Side-chain swaps in a minibinder against an NlpC/P60 family protein

The target was an NlpC/P60 family protein from Halanaerobium, possibly just one domain of it.

Target sequence: MNPEKYLNKKYKFNGRGKGGYDCLGLVVDFLADNGVILPDTDGRIIESDWMTKDKNRLPNGLSLYCDQVNIKDKQPLDVVVFLIGGIPRHAGVLIDDYKFIHIFDNSTARISKFDKWKKRLHSIWRVR

Starting binder: NDEEDAADHRGIFGSLAHSDPEFRALVDAAKAAGRVTEGAVRRAVRFIRRVQNVTREELPALRRVIRSQLAQ

In silico complex, binder last:
Amino acid sequence: MNPEKYLNKKYKFNGRGKGGYDCLGLVVDFLADNGVILPDTDGRIIESDWMTKDKNRLPNGLSLYCDQVNIKDKQPLDVVVFLIGGIPRHAGVLIDDYKFIHIFDNSTARISKFDKWKKRLHSIWRVR
Amino acid sequence: NDEEDAADHRGIFGSLAHSDPEFRALVDAAKAAGRVTEGAVRRAVRFIRRVQNVTREELPALRRVIRSQLAQ
């Protein structure tokens, strides 16, 4: 895997790589760069209040192309979904048993420790 | 460590301020005061702890991030 390619990429609302990434844009591109094709499940413009309109949009979109994985079975290239404000709206990609790559609003792409984020975990997904 | 916690909390703050109407209103009211008050910091910490798991070890980093974000 080549996570270094993505470090310091900037956050961009609805970003798919040109000028920046949102969280799903980074996930899709990182997976594709590693031979895993996840269709972009969120190809429409995301409004600023989408958390209140469609709370499960992210995991529901993932379920179209992924199988849910138990935490004990997680592996590199699985997609991890986290709760922000009680809503499953943040995602990243496991790069090994301990770490995942992701990008956040107000930040750049970075690698975080899974165990530190486990308290925010909603679900884990594996592309079919 | 403290820098990783601060980075996490900057992202969480930004996401909530962008997407959660209640938190956005809280931040807007705090900024309208013209200076960062301890009351505004406490209210923001309480909000985030209510909706996110925040450990005791993370609290100093969380408070520091909130002060910085409200000062902008």

All structures and outcomes here were computed, and none was measured in an experiment.

1. Let's talk about E4P. It was predicted to hurt binding badly. The binder's Glu4, in the first helix, had only brushed the target's Arg110, Lys113 and Lys116, yet the mutant could not be placed reliably on the target. Proline may have disturbed the helix, or the negative charge may have mattered near that basic patch.

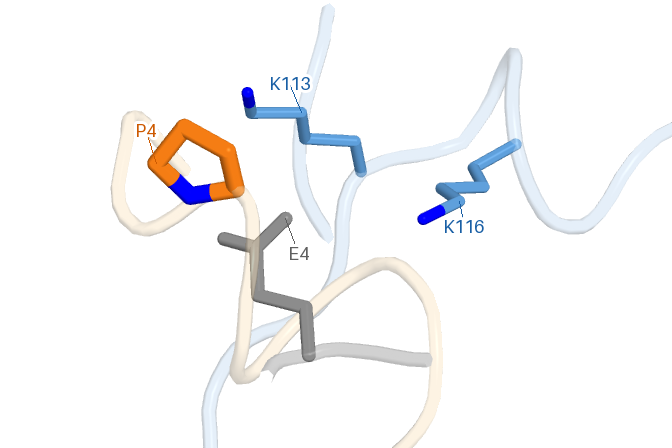
E4P on the earlier design's pose, with the old side chain gray, the new one orange, and the target's Lys113 and Lys116 blue. Each close-up shows one of several predicted models, with close polar atoms joined by dashes; the text counts only contacts that most of the models share.

2. With I12Q, the binder was expected to bind far less readily. Its Ile12, also in the first helix, had rested against the target's Phe104, and with glutamine no dependable complex emerged. A polar amide was probably a poor substitute for a branched hydrocarbon beside that aromatic ring.

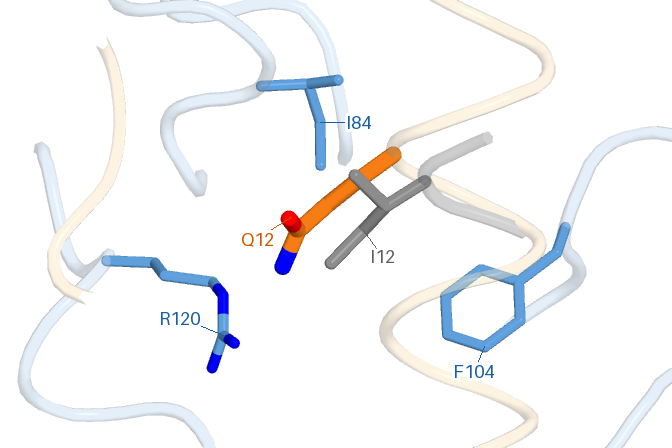
I12Q beside the target's Ile84, Phe104 and Arg120.

3. For this binder, I12M, S19T, Q52S and A61V together hindered predicted binding. Met12 lay against the target's Ile84 instead of Phe104, while Thr19 kept serine's contact with Met51 and hydrogen bond to Arg89. In a binder loop, Ser52 lost glutamine's hold on the target's Leu83 backbone and Ile84, perhaps for lack of reach. Position 61 stayed out of contact. The binder's Asn53 gained a backbone hydrogen bond with Lys119, but Asp8 and Glu58 lost their salt bridges to Arg120. No one swap could be blamed.

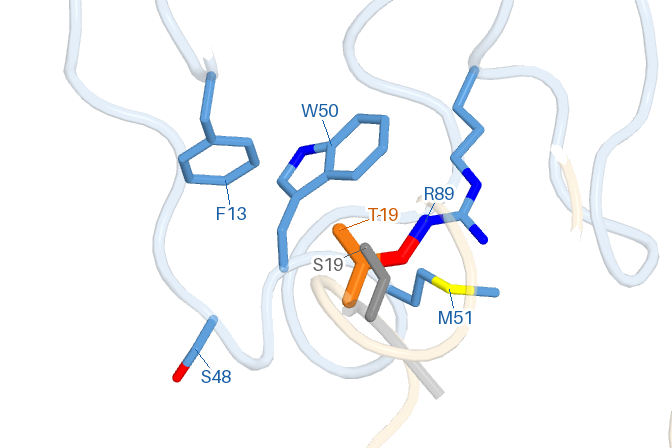
S19T with the target's Phe13, Ser48, Trp50, Met51 and Arg89.

4. The next mutant carried R10M, L16F, Q52L and Q69T. The modelled outcome was a steep decline. In the baseline, the binder's Arg10 and Gln69 had hydrogen-bonded with the target's Asn106, Leu16 and Gln52 had touched Ile84, and Gln52 had bonded to the Leu83 backbone. Leucine could not supply that side-chain bond, but without a trustworthy pose the cause stayed open.

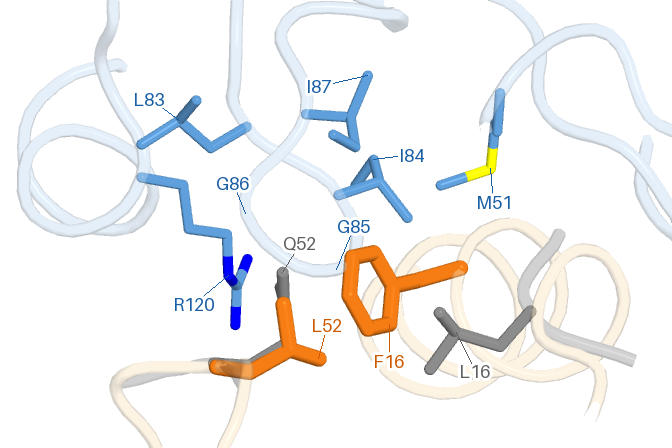
Q52L and L16F on the earlier design's pose, near the target's Met51, Leu83, Ile84 and Gly85.

5. After A7R, T37D, N53P and L59I, the predicted affinity was about the same. Arg7 made a backbone hydrogen bond with the target's Arg110 but put like charges close together. Pro53 kept asparagine's contact with Lys119 and, along with Ile12, also touched Arg120. Positions 37 and 59 stayed off the target. The Asp8 bridge to Arg120 disappeared, as did the bonds from Arg10 to Asn106 and Gln52 to Leu83, so gains and losses may have cancelled.

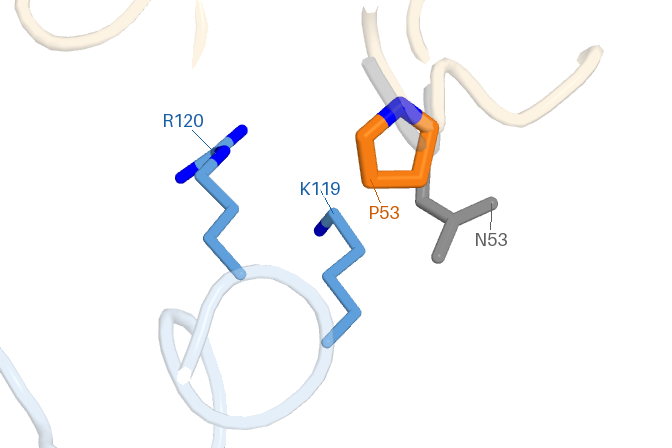
N53P next to the target's Lys119 and Arg120.

6. The swaps were R10K, L16V, P21V and Q69I, and the computed call was much weaker binding than the baseline. Previously, the binder's Leu16 had met the target's Ile84, Pro21 had met Thr52, and Arg10 and Gln69 had bonded with Asn106. The mutant had no convincing placement. Valine may have been too short at position 16, though that was never isolated.

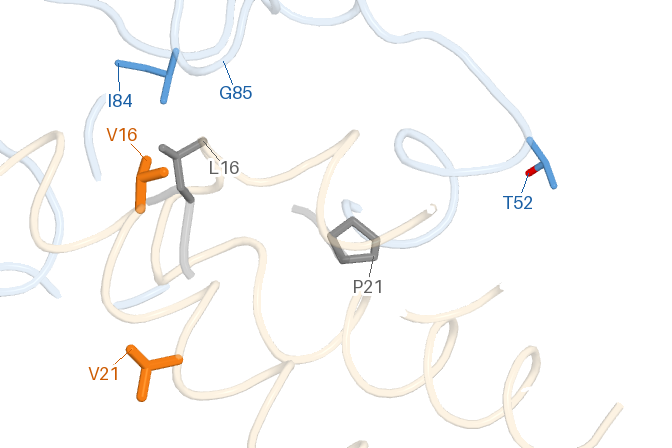
L16V and P21V with the target's Thr52, Ile84 and Gly85.

7. Let's talk about T55D. It was predicted to help binding. The binder's Thr55, in the loop before the last helix, had made no lasting contact. Aspartate settled against the target's Lys119 and formed a salt bridge, which likely outweighed Gln52 slipping off Ile84. This mutant became the baseline.

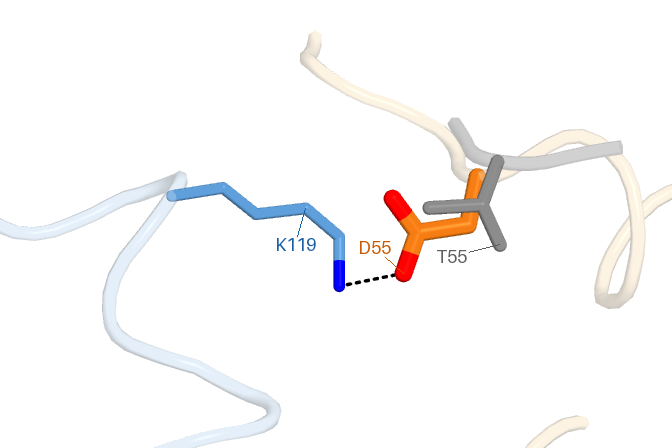
T55D beside the target's Lys119.

8. With N53A, the binder was expected to bind about as before. In the new baseline, Asn53 had both touched the target's Lys119 and hydrogen-bonded to its backbone. Alanine kept only the touch, while Gln52 regained Ile84. The amide seemed dispensable, but the swap was not kept at this point.

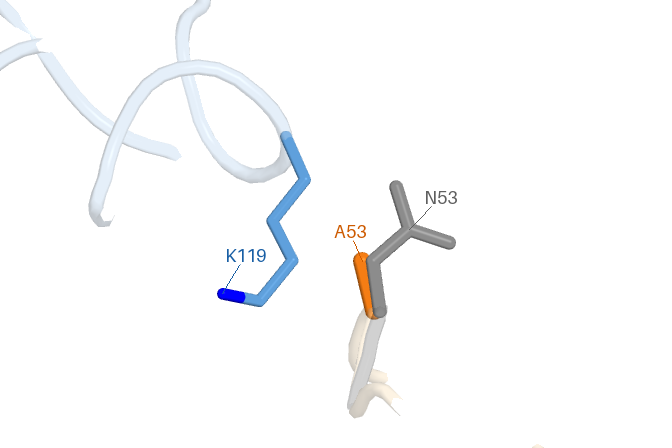
N53A beside the target's Lys119.

9. For this binder, V51I was essentially neutral in the prediction. Like valine, isoleucine in the third helix sat against the target's Gly85 and made a main-chain hydrogen bond with Gly86. That bond needs no particular side chain, which may explain the tolerance. The baseline stayed.

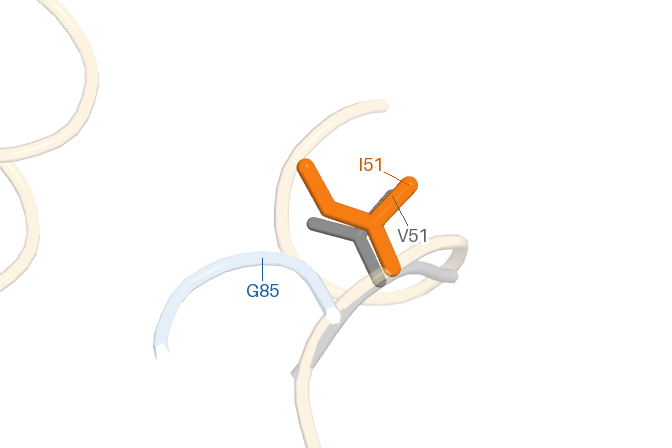
V51I beside the target's Gly85.

10. This mutant combined N1R, E4D, I12V and L16Y. The modelled outcome was a sharp decline, and the pose shifted. Position 1 still touched nothing, Asp4 lost glutamate's glancing contacts, and Val12 lost isoleucine's hold on the target's Ile84 and Phe104. Tyr16 reached both, where leucine had met only Ile84. The binder's Ser15 and His18 found new contacts around Phe104 and Asp105, but Asp8 let go of Trp117 and Arg120. A smaller residue at 12 and a larger one at 16 may have reseated the helix.

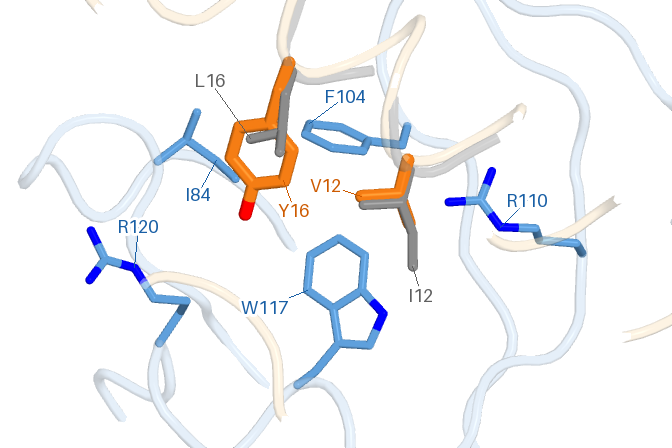
L16Y and I12V, with the old binder laid onto the new pose, near the target's Ile84, Phe104, Trp117 and Arg120.

11. After R42E, the predicted affinity was about the same. Neither residue at this third-helix position engaged the target, which probably explained why reversing the charge mattered so little. It was not kept.

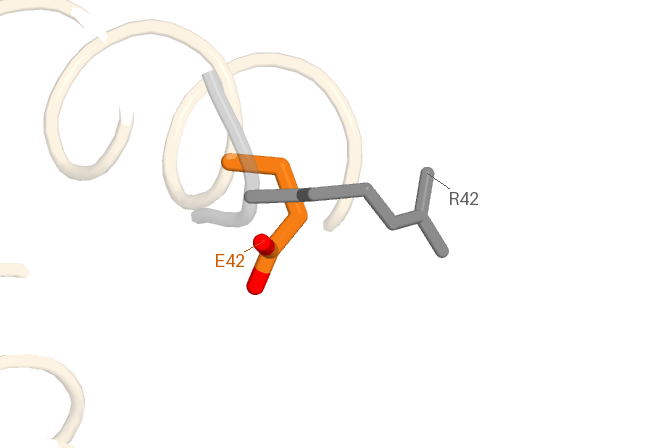
R42E, with no target residue close enough to be drawn.

12. The swaps were E4R, D8Q, N53R and D55W, and the computed call was greatly weakened binding. The binder's Asp8 had bridged to the target's Arg110 and Arg120 and hydrogen-bonded to Trp117. Asn53 and Asp55 had held Lys119, and Glu4 had skirted the same basic surface. No credible complex remained, plausibly because acids were removed and arginines added opposite so much positive charge.

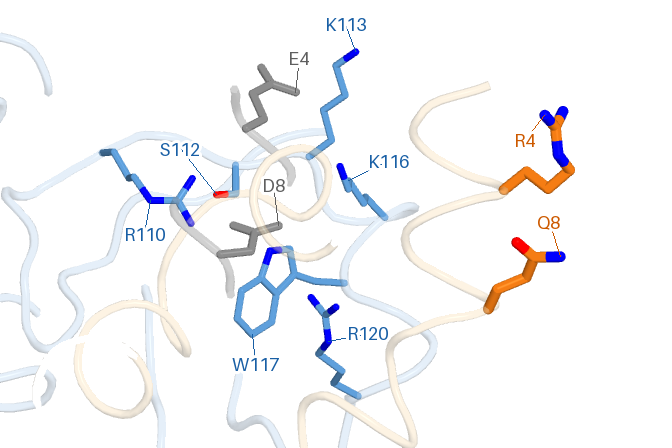
D8Q and E4R on the earlier design's pose, near the target's Arg110, Lys113, Lys116, Trp117 and Arg120.

13. Let's talk about D8I, G11V, I12W and H18V. Together they were predicted to hurt binding severely, leaving the pose uncertain. Isoleucine could not reproduce Asp8's salt bridges. Gly11 had grazed the target's Phe104 and Asp105, and Ile12 had nestled against Ile84 and Phe104, so added bulk may have crowded that spot. His18 had touched Phe13. The individual effects could not be separated here.

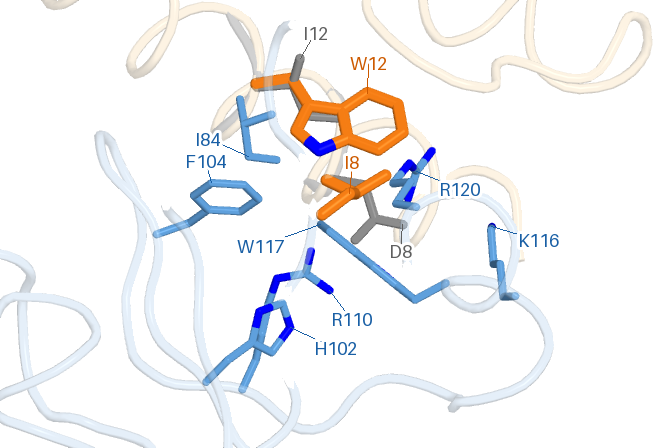
D8I and I12W on the earlier design's pose, near the target's Ile84, Phe104, Arg110, Trp117 and Arg120.

14. With H9F, I12W, H18Q and Q69R, the binder was expected to bind much less readily. Trp12 kept the target's Phe104 but traded Ile84 for Arg120, and Asp8 lost its bridge to that arginine. Phe9 gave up histidine's faint touch on Arg120, Gln18 left Phe13, and position 69 still only skimmed Asn106. Gln52 regained Ile84. The large indole may have intruded on the charge pairing, though it was not tested alone.

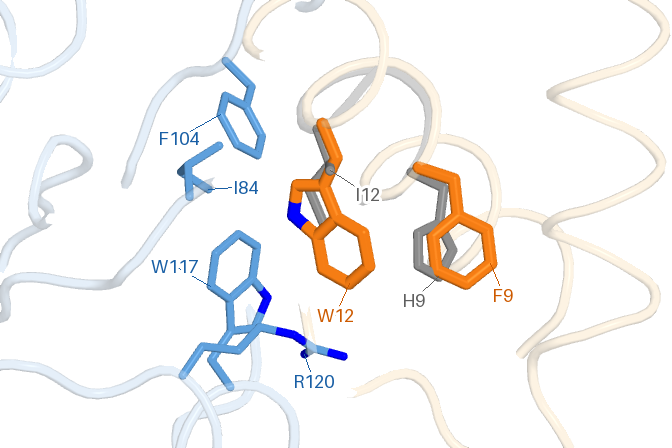
I12W and H9F with the target's Ile84, Phe104, Trp117 and Arg120.

15. For this binder, H18V alone left predicted binding about level. Valine gave up histidine's contact with the target's Phe13 and just grazed Asp105. Ile12 also came away from Phe104, so neither contact looked essential by itself. The baseline stayed.

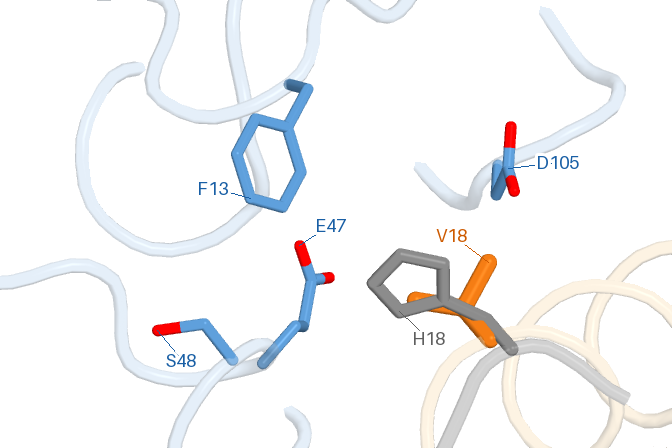
H18V with the target's Phe13, Glu47, Ser48 and Asp105.

16. The next mutant carried D5Y, H9Q, I12M and V51A. The modelled outcome was a large decline, with no reliable pose. Tyrosine removed the charge that had paired the binder's Asp5 with the target's Lys116. Methionine replaced the branched side chain beside Ile84 and Phe104, alanine offered less surface to Gly85, and His9 had been marginal at Arg120. Several of these changes could have contributed.

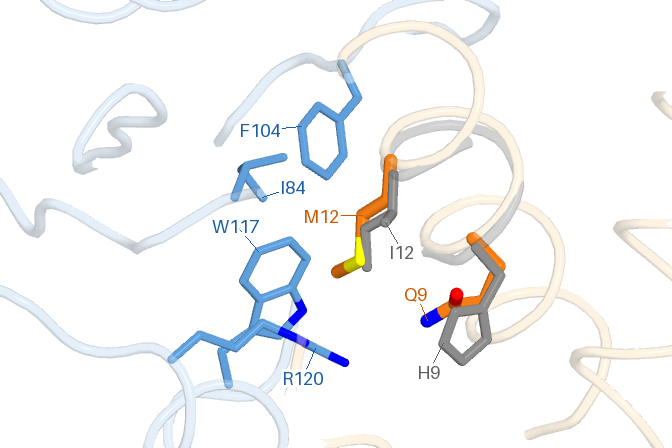
I12M and H9Q with the target's Ile84, Phe104, Trp117 and Arg120.

17. After F47Y, V51I, N53A and E57D, the predicted affinity was higher, and this mutant became the baseline. Tyr47, like phenylalanine, stayed off the target, while Asp57 gained a light touch on its Lys116. Ile51 kept the Gly85 and Gly86 contacts, Ala53 stayed against Lys119 without the hydrogen bond, and Gln52 regained Ile84. V51I and N53A had each been neutral alone, and the contacts did not clearly explain the gain.

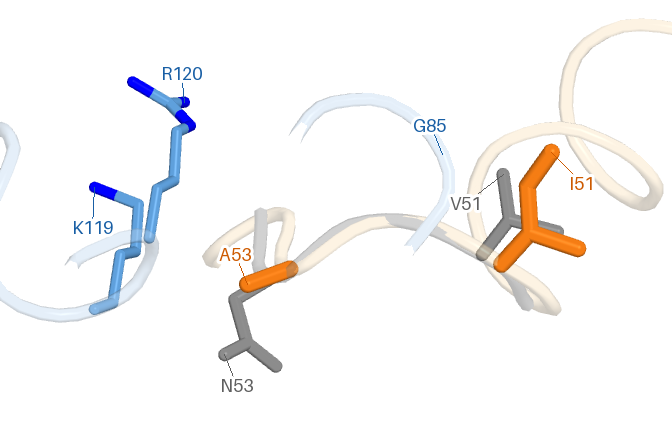
V51I and N53A with the target's Gly85, Lys119 and Arg120.

The best design overall carried F47Y, V51I, N53A, T55D and E57D. It was predicted to bind better than the start, with a confidently modelled interface.

Final binder: NDEEDAADHRGIFGSLAHSDPEFRALVDAAKAAGRVTEGAVRRAVRYIRRIQAVDRDELPALRRVIRSQLAQ

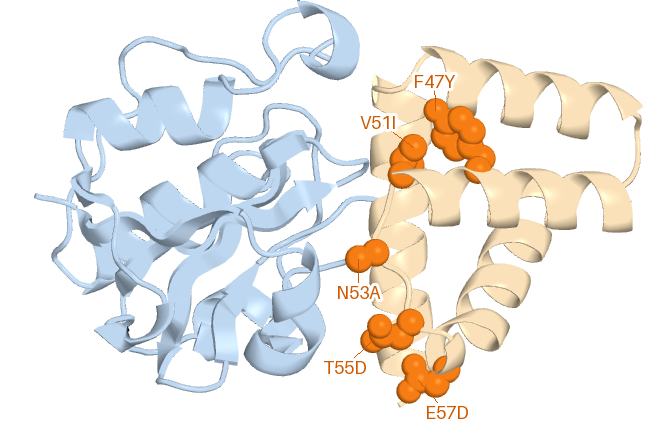
The final complex, with the target pale blue, the binder pale orange and the side chains that differ from the start as orange spheres.

So what did this target want? The predictions favored acids facing its basic patch: binder Asp5 at Lys116, Asp8 at Arg110, Arg120 and Trp117, Asp55 at Lys119, and Glu58 at Lys116, Lys119 and Arg120. T55D was the only swap that improved predicted binding alone.

They also favored medium-sized aliphatic side chains, Ile12 and Leu16, against the target's Phe104 and Ile84. Every mutant altering either fared worse, although only I12Q was isolated. In the final model, the binder's Ser19 hydrogen-bonded to Trp50 and Arg89, Gln52 to the Leu83 and Gly85 backbone, and Ile51 to Gly86. Position 51 accepted valine or isoleucine, and 18, 42 and 53 tolerated the swaps tried there alone.

The predictions argued against proline at position 4 and a polar residue at 12. Less directly, from combined swaps, they argued against resizing 12 or 16 and against stripping away the acids that faced the target's lysines and arginines.